Biochemist: Which surface of the target, an FCP1 homology domain-containing protein from a Bacillota bacterium, does this nanobody cover?

The target sequence is: MPDKEKVLFIDIDGVLFGEYDGYYQLRPGVSSFFKWASRHFRTEFLTCWSWPRVQIFLESLYIDRRSLRLGYREWRNLKTDGINPESDDFYIVDDNLLVEEINQLKAWGMENRYLKVDKEGRDQLEHVKERIIRMEGIC

The starting binder is: QVQLQESGGGLVQPGGSLRLSCAASGSVSGIDFEGWYRQPPGKQREWVATISKLGYTDYADSVKGRFAISRDNAKNTVYLQMNDLKPEDTAVYYCNAFVGRRMSWGQGTQVTVSS

Predicted structure:
Amino acid sequence: MPDKEKVLFIDIDGVLFGEYDGYYQLRPGVSSFFKWASRHFRTEFLTCWSWPRVQIFLESLYIDRRSLRLGYREWRNLKTDGINPESDDFYIVDDNLLVEEINQLKAWGMENRYLKVDKEGRDQLEHVKERIIRMEGIC
Amino acid sequence: QVQLQESGGGLVQPGGSLRLSCAASGSVSGIDFEGWYRQPPGKQREWVATISKLGYTDYADSVKGRFAISRDNAKNTVYLQMNDLKPEDTAVYYCNAFVGRRMSWGQGTQVTVSS
């Protein structure tokens, strides 16, 4: 039987952008984070941003989405509606999941797959990377 | 280092049209993309439209087919053509630009759609 796909679900607002040092701005290390993640995961945006808007953003950063395995996950009412725990071996990186989304993760026994970031923190992408390294036993 | 100034807001009847303008000054060559947001009374600011440096556009579902974003590079000005306006479009409209890793905002212009 095929193994589950390793997927890193990631939001943009509050995750790649943060409110720190008096500005709403990109966190340090966005490009290096995607490069690191591409070695271990298919990264899929799970966000209120539309896919064309995400592509505009990635192009503004000179990010080649194909070489970094960056994709997009569609969802309906809840972000968890876009996740299939039978086929996705995932983490979800978000600054503020809805209570209903957290409850769905609990119902799957997967609350520990939610990597919450502090929208006001500066080095949150490095913290996410460290948490994944610890949980997965990877470099 | 980018200053953004909106204009063109006002009072309009339902079904009417308005064209908002956003003039950019300062370090305008560093702008990566621009867009429009709006803040309805008592609600959070919400995204309306985005235009890339290369001219690609995208819209919130609530305005698709009614609003059009465009840019005049010679004037460093972004426009939002708003057609078939509805009372729910009443809001303060803000333009923004992504420049130097930051989102920069204008001061906003009021649009009121009232019968």
């Amino acid at each position: 039987m095929p193994d589950k796909e390793k997927v890193l679900f990631i939001d943009i607002d509050g995750v790649l952008f943060g409110e720190y040092d008096g500005y709403y701005q990109l966190r340090p290390g966005v490009s290096s984070f995607f490069k690191w993640a591409s070695r271990h995961f298919r990264t899929e945006f799970l966000t209120c941003w539309s896919w064309p808007r995400v592509q505009i953003f990635l192009e503004s950063l000179y990010i080649d989405r194909r070489s970094l395995r960056l994709g997009y996950r569609e969802w309906r009412n809840l972000k968890t509606d876009g996740i299939n725990p039978e086929s996705d071996d995932f983490y979800i990186v978000d600054d503020n999941l809805l209570v209903e989304e957290i409850n769905q993760l609990k119902a799957w026994g997967m609350e520990n797959r939610y990597l919450k970031v502090d929208k006001e923190g500066r080095d949150q992408l490095e913290h996410v990377k460290e948490r994944i390294i610890r949980m997965e036993g990877i470099c | 280092q980018v200053q953004l100034q909106e204009s063109g807001g006002g009072l309009v009847q339902p079904g009417g049209s308005l064209r908002l303008s956003c003039a950019a000054s300062g370090s305008v060559s560093g702008i990566d993309f621009e867009g429009w947001y709006r803040q309805p009374p008592g609600k959070q600011r919400e995204w309306v439209a985005t235009i890339s440096k290369l001219g690609y556009t995208d819209y919130a579902d609530s305005v698709k087919g009614r609003f059009a974003i465009s840019r005049d590079n010679a004037k460093n000005t972004v426009y939002l053509q708003m057609n078939d306006l509805k009372p729910e479009d009443t809001a303060v409209y803000y333009c923004n630009a992504f420049v130097g890793r930051r989102m920069s905002w204008g001061q906003g212009t009021q649009v009121t759609v009232s019968s």

Structural biologist: It covers a helix and the neighbouring strands. Numbering each chain sequentially, without an antibody scheme, the target's helix runs from about Pro52 to Leu61 and meets CDR1, CDR2 and the binder's framework residues Tyr37 and Trp47. CDR3 reaches the strands, at the target's Phe17 and Tyr23 through Leu26. All the structures and outcomes here are computed rather than measured.

Biochemist: For the first step, would the G30L/F98L variant hurt the binder's grip on the target?

Structural biologist: Yes, it is predicted to weaken binding greatly. In the starting binder, Gly30 in CDR1 makes no consistent contact, while Phe98 in CDR3 rests against the target's Phe17 and Leu61. The variant cannot be placed reliably on the target. Leucine may fill that hydrophobic site less well than a ring, or losing glycine may disturb CDR1, but this pair cannot separate the two.

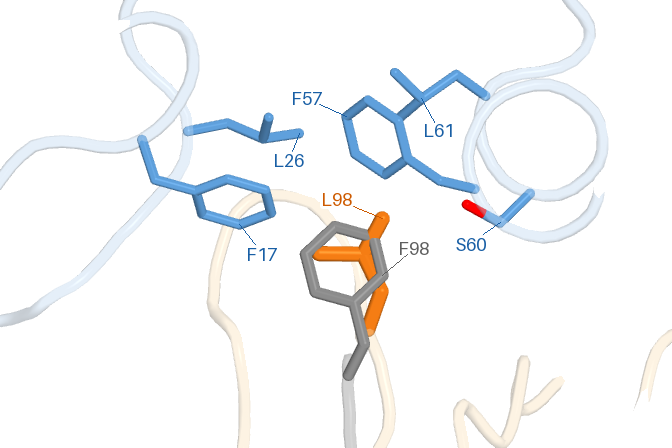
F98L is shown with target Phe17, Leu26, Phe57, Ser60 and Leu61, with the old side chain gray, the new one orange and the target's residues blue. Only one of the repeated predictions is pictured each time, with dashes for its possible hydrogen bonds; a bond that most other predictions lack is treated as absent in the text.

Biochemist: Is D32T likely to strengthen binding?

Structural biologist: Yes, the prediction improves, and this becomes the running best. The binder's Asp32 in CDR1 lies against the target's Ser60, and threonine does the same. The substitution removes a negative charge and adds a methyl group, but the unchanged contact doesn't explain the gain.

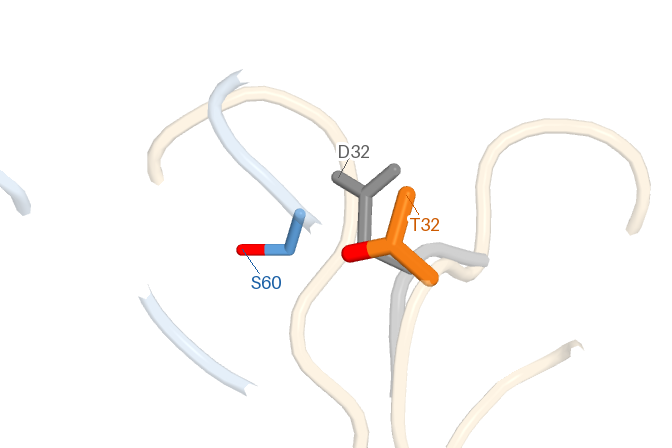
D32T is shown beside the target's Ser60.

Biochemist: Consider T50Y/R101L. Does it raise, lower, or preserve binding to the target?

Structural biologist: It lowers predicted binding sharply. The binder's Thr50 in CDR2 touches the target's Ile56. Its Arg101 in CDR3 lies against the target's Leu26, pairs with that residue's backbone and hydrogen-bonds to the backbone of the adjacent Arg27. No dependable arrangement emerges for the variant. A bulky tyrosine might crowd the helix, though either substitution could be responsible.

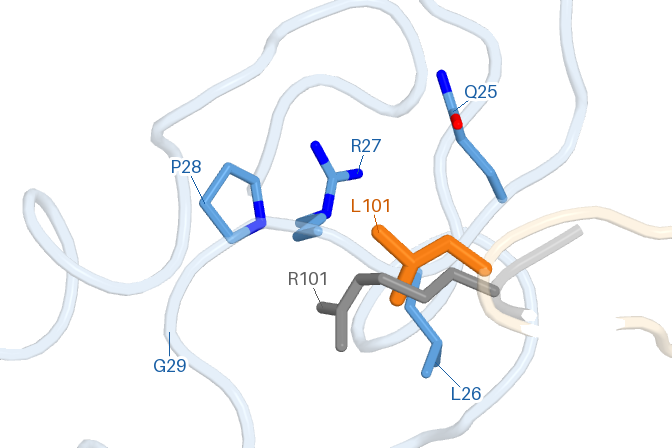
R101L is shown near target Gln25 through Gly29, with the variant laid onto the earlier design's pose.

Biochemist: Is the binder worse after D58E than the running best?

Structural biologist: Yes, it is expected to bind far worse. The binder's Asp58 in CDR2 hydrogen-bonds to the target's Ser50 and sits against its Pro52, at the start of the helix. With glutamate, the binder's placement becomes uncertain. Since the charge is the same, I infer that the longer side chain fits poorly here.

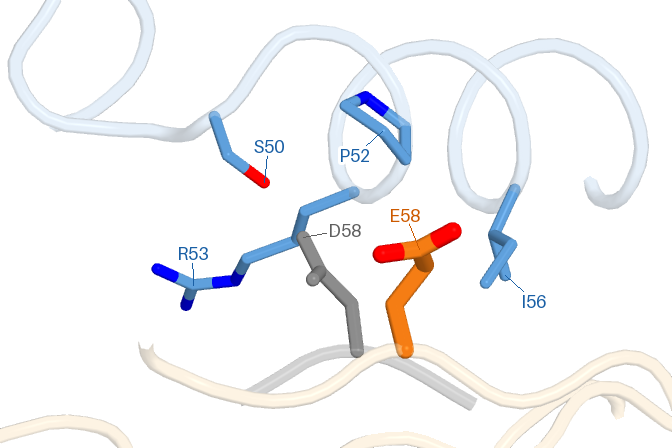
D58E is shown with target Ser50, Pro52, Arg53 and Ile56.

Biochemist: If you tried D58A instead, what outcome would you anticipate?

Structural biologist: A predicted improvement, and it joins D32T in the running best. Alanine gives up the hydrogen bond to the target's Ser50 but nestles against its Pro52 and Arg53. The binder's Leu54 also gains contact with the target's Glu59. A small nonpolar group may suit this spot better than a carboxylate, which is costly to strip of water even when it finds a hydrogen bond.

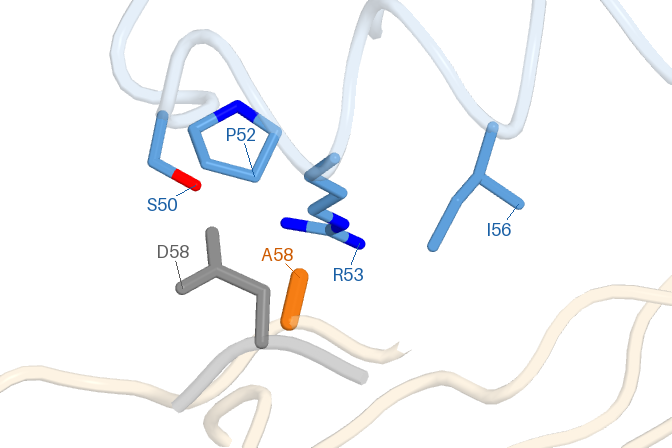
D58A is shown with target Ser50, Pro52, Arg53 and Ile56.

Biochemist: What is your verdict on F98H: a help, a hindrance, or neither?

Structural biologist: A large hindrance, by prediction. In the running best, Phe98 touches the target's Phe17, Leu26, Ser60 and Leu61, a mostly hydrophobic patch where strands and helix meet. The histidine variant has no well-defined binding position. Histidine keeps a flat ring, but it is smaller and more polar, which probably suits these neighbours poorly.

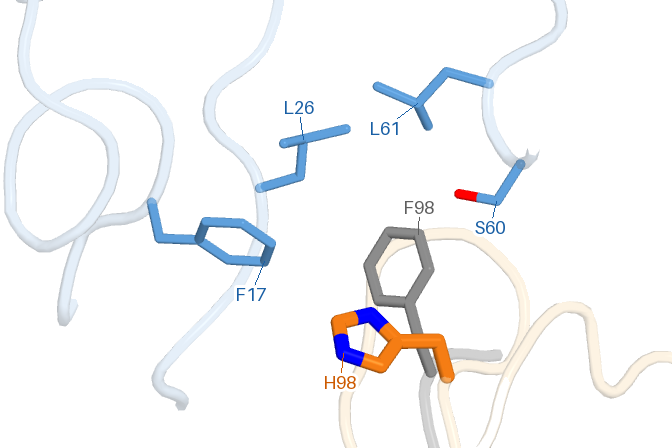
F98H is shown among target Phe17, Leu26, Ser60 and Leu61.

Biochemist: Would M103V hurt the binder's grip?

Structural biologist: Yes, modelled binding is much weaker. The binder's Met103 in CDR3 lies against the target's Phe17 and Tyr24, and forms a backbone-to-backbone hydrogen bond with the latter. Valine yields no trustworthy complex to inspect. It could in principle make the same backbone bond, so the likelier problem is that its short, branched side chain lacks methionine's flexible reach toward the rings.

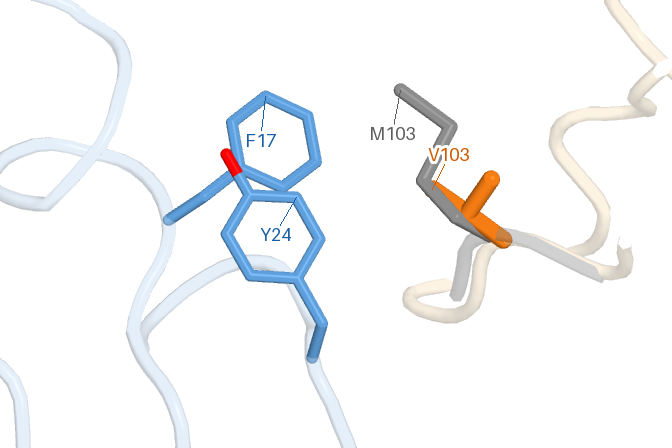
M103V is shown beside target Phe17 and Tyr24.

Biochemist: Is F98T likely to strengthen binding?

Structural biologist: No, it is predicted to weaken it severely. The binder loses the ring that spans the target's Phe17, Leu26, Ser60 and Leu61, and no clear docking position remains. Threonine is small and partly polar. Together with the histidine result, this suggests that the site needs a large hydrophobic side chain.

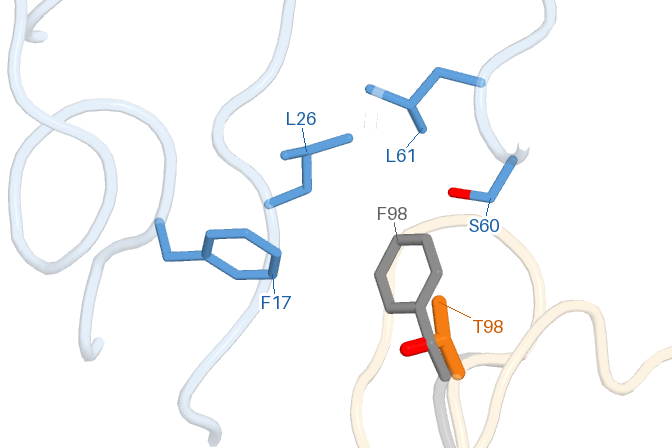
F98T is shown among target Phe17, Leu26, Ser60 and Leu61.

Biochemist: Consider S52G/Y56R. Does this step raise, lower, or preserve binding?

Structural biologist: It raises predicted binding, and both substitutions enter the running best. In CDR2, Ser52 rests on the target's Ile56, which glycine only grazes. The binder's Tyr56 touches the target's Ile56 and Glu59. Arginine keeps those contacts, adds a salt bridge to that glutamate, and both touches and hydrogen-bonds to the target's Gln55. Meanwhile, the binder's Phe98 loses contact with the target's Leu26. The charge pairing is a plausible benefit, but neither substitution is tested alone.

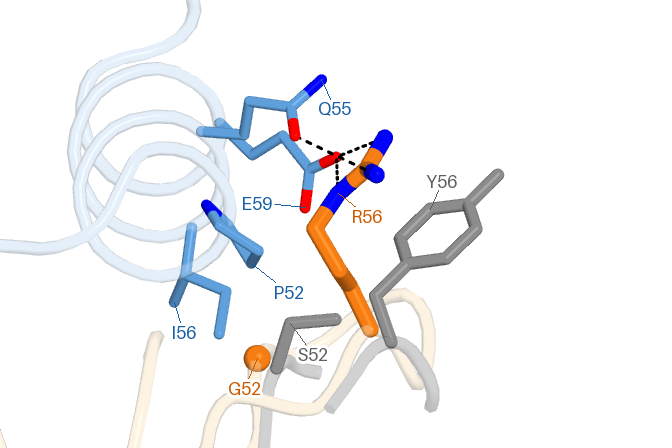
S52G/Y56R is shown with target Pro52, Gln55, Ile56 and Glu59.

Biochemist: Is the binder worse after the reversal T32D than the running best?

Structural biologist: No, it is expected to bind about the same, and Thr32 stays. Either residue sits against the target's Ser60. Threonine's earlier advantage apparently depends on the rest of the binder, in a way the contacts don't reveal.

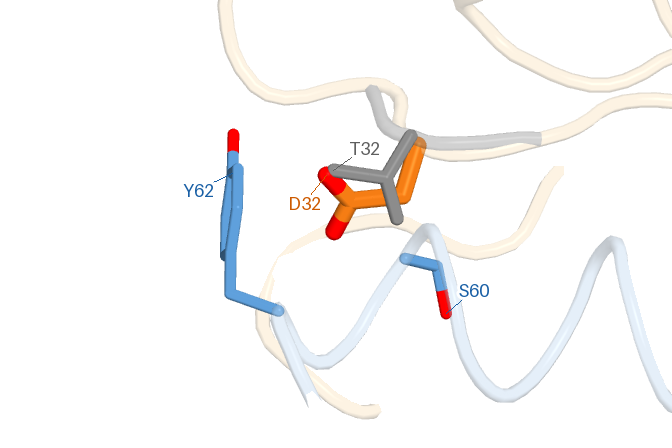
T32D is shown with target Ser60 and Tyr62.

Biochemist: What would you anticipate from G52L/R102L?

Structural biologist: A decline in computed binding. Unlike glycine, the binder's Leu52 presses against the target's Ile56, Glu59 and Ser60. In CDR3, Leu102 keeps Arg102's contacts with the target's Tyr23 and Gln25 but loses the hydrogen bond to that glutamine. The binder's Tyr37, Trp47 and Ala58 gain contacts along the helix, while its Phe33 and Arg56 both leave the target's Ile56, and that arginine no longer lies against the target's Gln55. Either the rearrangement or the missing hydrogen bond could outweigh the new packing.

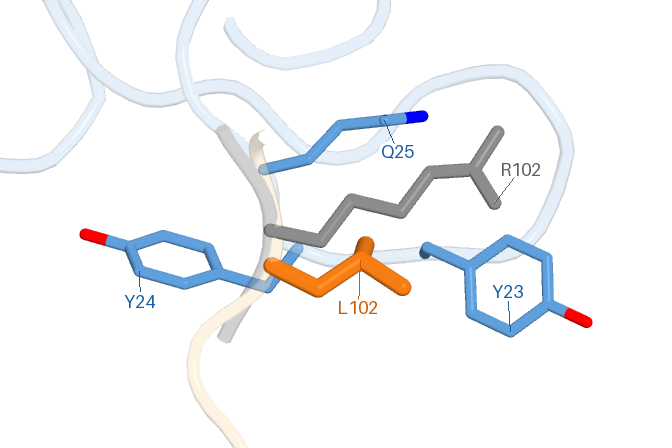
R102L is shown beside target Tyr23, Tyr24 and Gln25.

Biochemist: And your verdict on G52D: help, hindrance, or neither?

Structural biologist: A major hindrance in the predictions. Where the binder's Gly52 just brushes the target's Ile56, aspartate puts a negative charge near the target's Glu59. The binder's Arg56 stops packing against the target's Gln55 and Ile56, and the binder's Thr32 loses the target's Ser60. Repulsion between the carboxylates probably unsettles the fit along the helix.

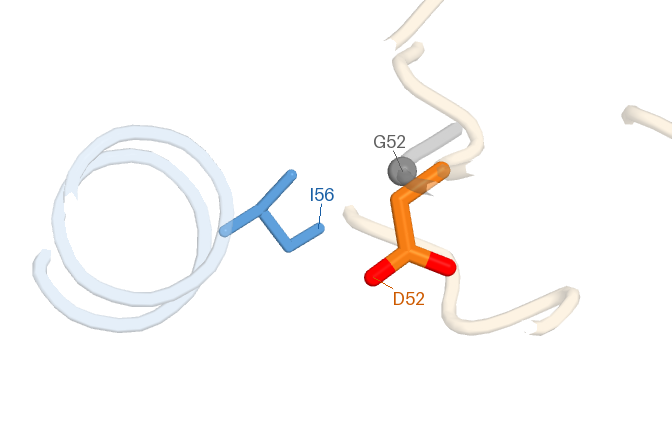
G52D is shown beside the target's Ile56.

Biochemist: Would T50G hurt the binder's grip?

Structural biologist: Yes, predicted binding falls steeply. The binder's Thr50 rests on the target's Ile56, which glycine scarcely reaches. The binder's Phe33 also loses the target's Ile56 and Ser60, and the binder's Ala58 loses the target's Arg53. In CDR3, Arg101 now touches the target's Pro28 but comes near the target's like-charged Arg122. Threonine seems to help seat the helix, with effects well beyond its own contact.

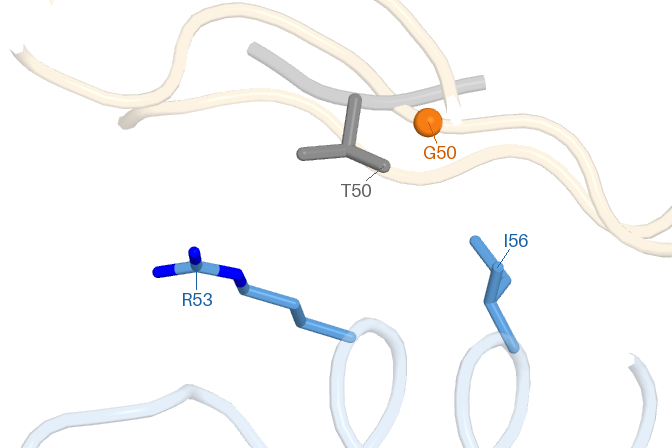
T50G is shown with target Arg53 and Ile56.

Biochemist: Is R101K/R102K likely to strengthen binding?

Structural biologist: No, it is predicted to be neutral, so both arginines stay. The binder's Lys101 keeps the packing and backbone pairing with the target's Leu26, but drops the hydrogen bond to the neighbouring Arg27 backbone. The binder's Lys102 still lies along the target's Tyr23 and Gln25, without bonding to the glutamine. Those lost hydrogen bonds appear dispensable, at least with lysines in place.

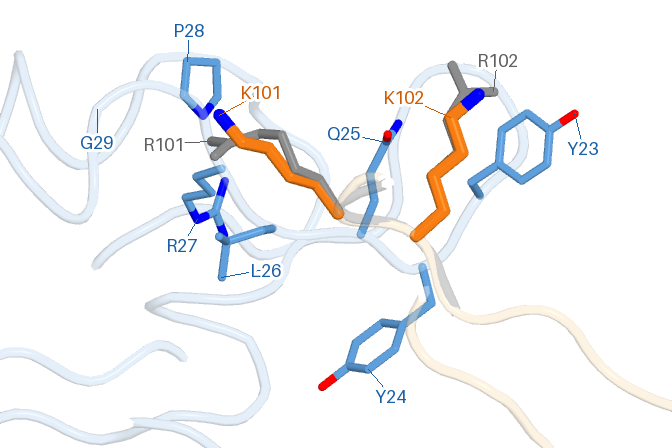
R101K/R102K is shown along target Tyr23 through Gly29.

Biochemist: Consider R56N/T57I. Does it raise, lower, or preserve binding?

Structural biologist: It preserves modelled binding, and the running best is unchanged. The binder's Asn56 still touches the target's Ile56 and trades the salt bridge with the target's Glu59 for a hydrogen bond, while contact with the target's Gln55 disappears. The binder's Thr57 only skims the target's Pro52 and Ile56, and its replacement skims just the latter. So the salt bridge doesn't look essential, although one substitution could be offsetting the other.

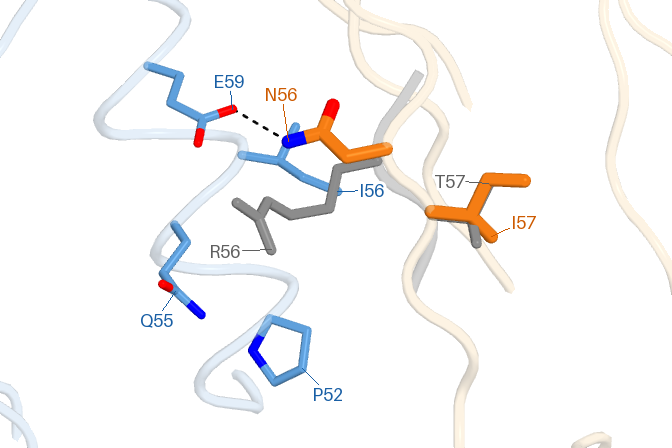
R56N/T57I is shown with target Pro52, Gln55, Ile56 and Glu59.

Biochemist: Is the binder worse after R101V than the running best?

Structural biologist: No, predicted binding is about the same, and the substitution isn't carried forward. Valine loses arginine's hydrogen bond to the backbone of the target's Arg27, yet still lies against the target's Leu26 and pairs with its backbone. That pairing uses main-chain atoms, which may explain why such a different side chain is tolerated.

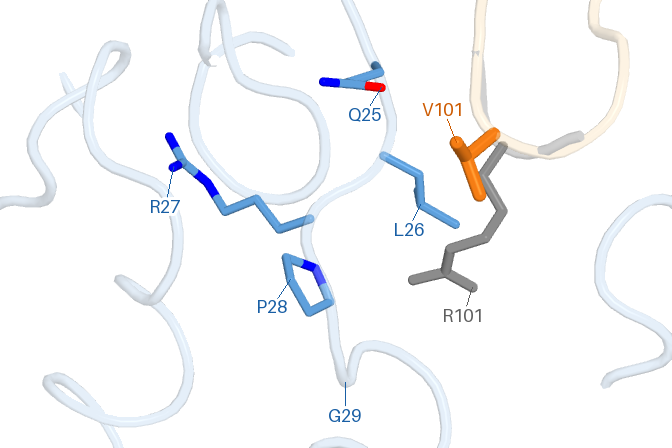
R101V is shown near target Gln25 through Gly29.

Biochemist: If you tried R101M, what would you anticipate?

Structural biologist: Essentially no change in computed binding, so the binder keeps Arg101. Methionine likewise retains the packing and backbone bond with the target's Leu26 and gives up the bond to its Arg27. This tolerance of nonpolar residues points toward T50Y as the trouble in T50Y/R101L, though that remains an inference.

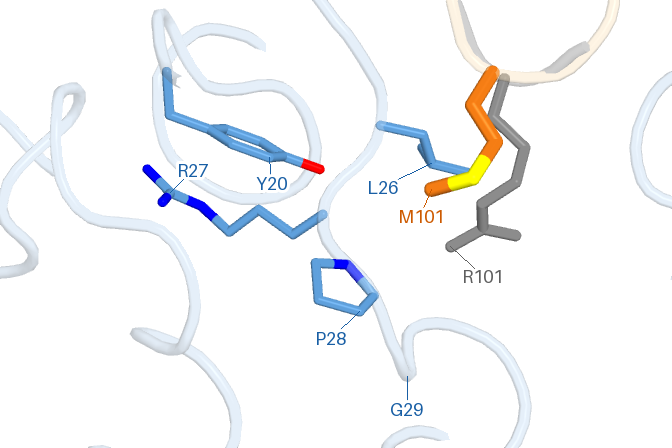
R101M is shown with target Tyr20 and Leu26 through Gly29.

Biochemist: Which design comes out best overall?

Structural biologist: The one carrying D32T/S52G/Y56R/D58A. It is predicted to bind far better than the starting design, and its interface is modelled with confidence.

Its sequence is: QVQLQESGGGLVQPGGSLRLSCAASGSVSGITFEGWYRQPPGKQREWVATIGKLGRTAYADSVKGRFAISRDNAKNTVYLQMNDLKPEDTAVYYCNAFVGRRMSWGQGTQVTVSS

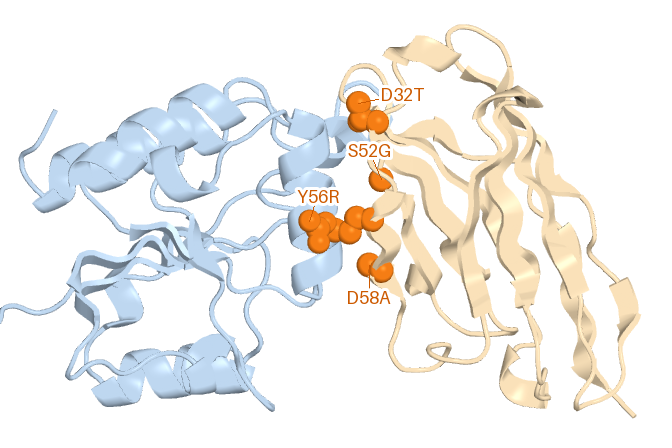
The whole final complex is shown with the target pale blue, the binder pale orange and the side chains that differ from the start as orange spheres.

Biochemist: So what does this target want from a binder?

Structural biologist: On the strand side, the predictions favor a large hydrophobic ring at binder position 98 and a long, flexible methionine at 103, both against the target's Phe17. Binder positions 101 and 103 pair with the target's backbone, and 101 accepts varied side chains. Arginine or lysine serves at 102.

Along the helix, they favor compact binder residues: threonine at 50, glycine at 52 and alanine at 58. Position 56 does well with a polar group that reaches the target's Glu59, while threonine's advantage at 32 depends on context. The binder's Phe33, Tyr37, Trp47 and Leu54 also meet the helix, and its Lys53 hydrogen-bonds to the target's Tyr62, but no step tests them.

The predictions argue against shrinking the binder's side chains at 98 or 103, removing the one at 50, using glutamate at 58, or placing a negative charge at 52, close to the target's Glu59.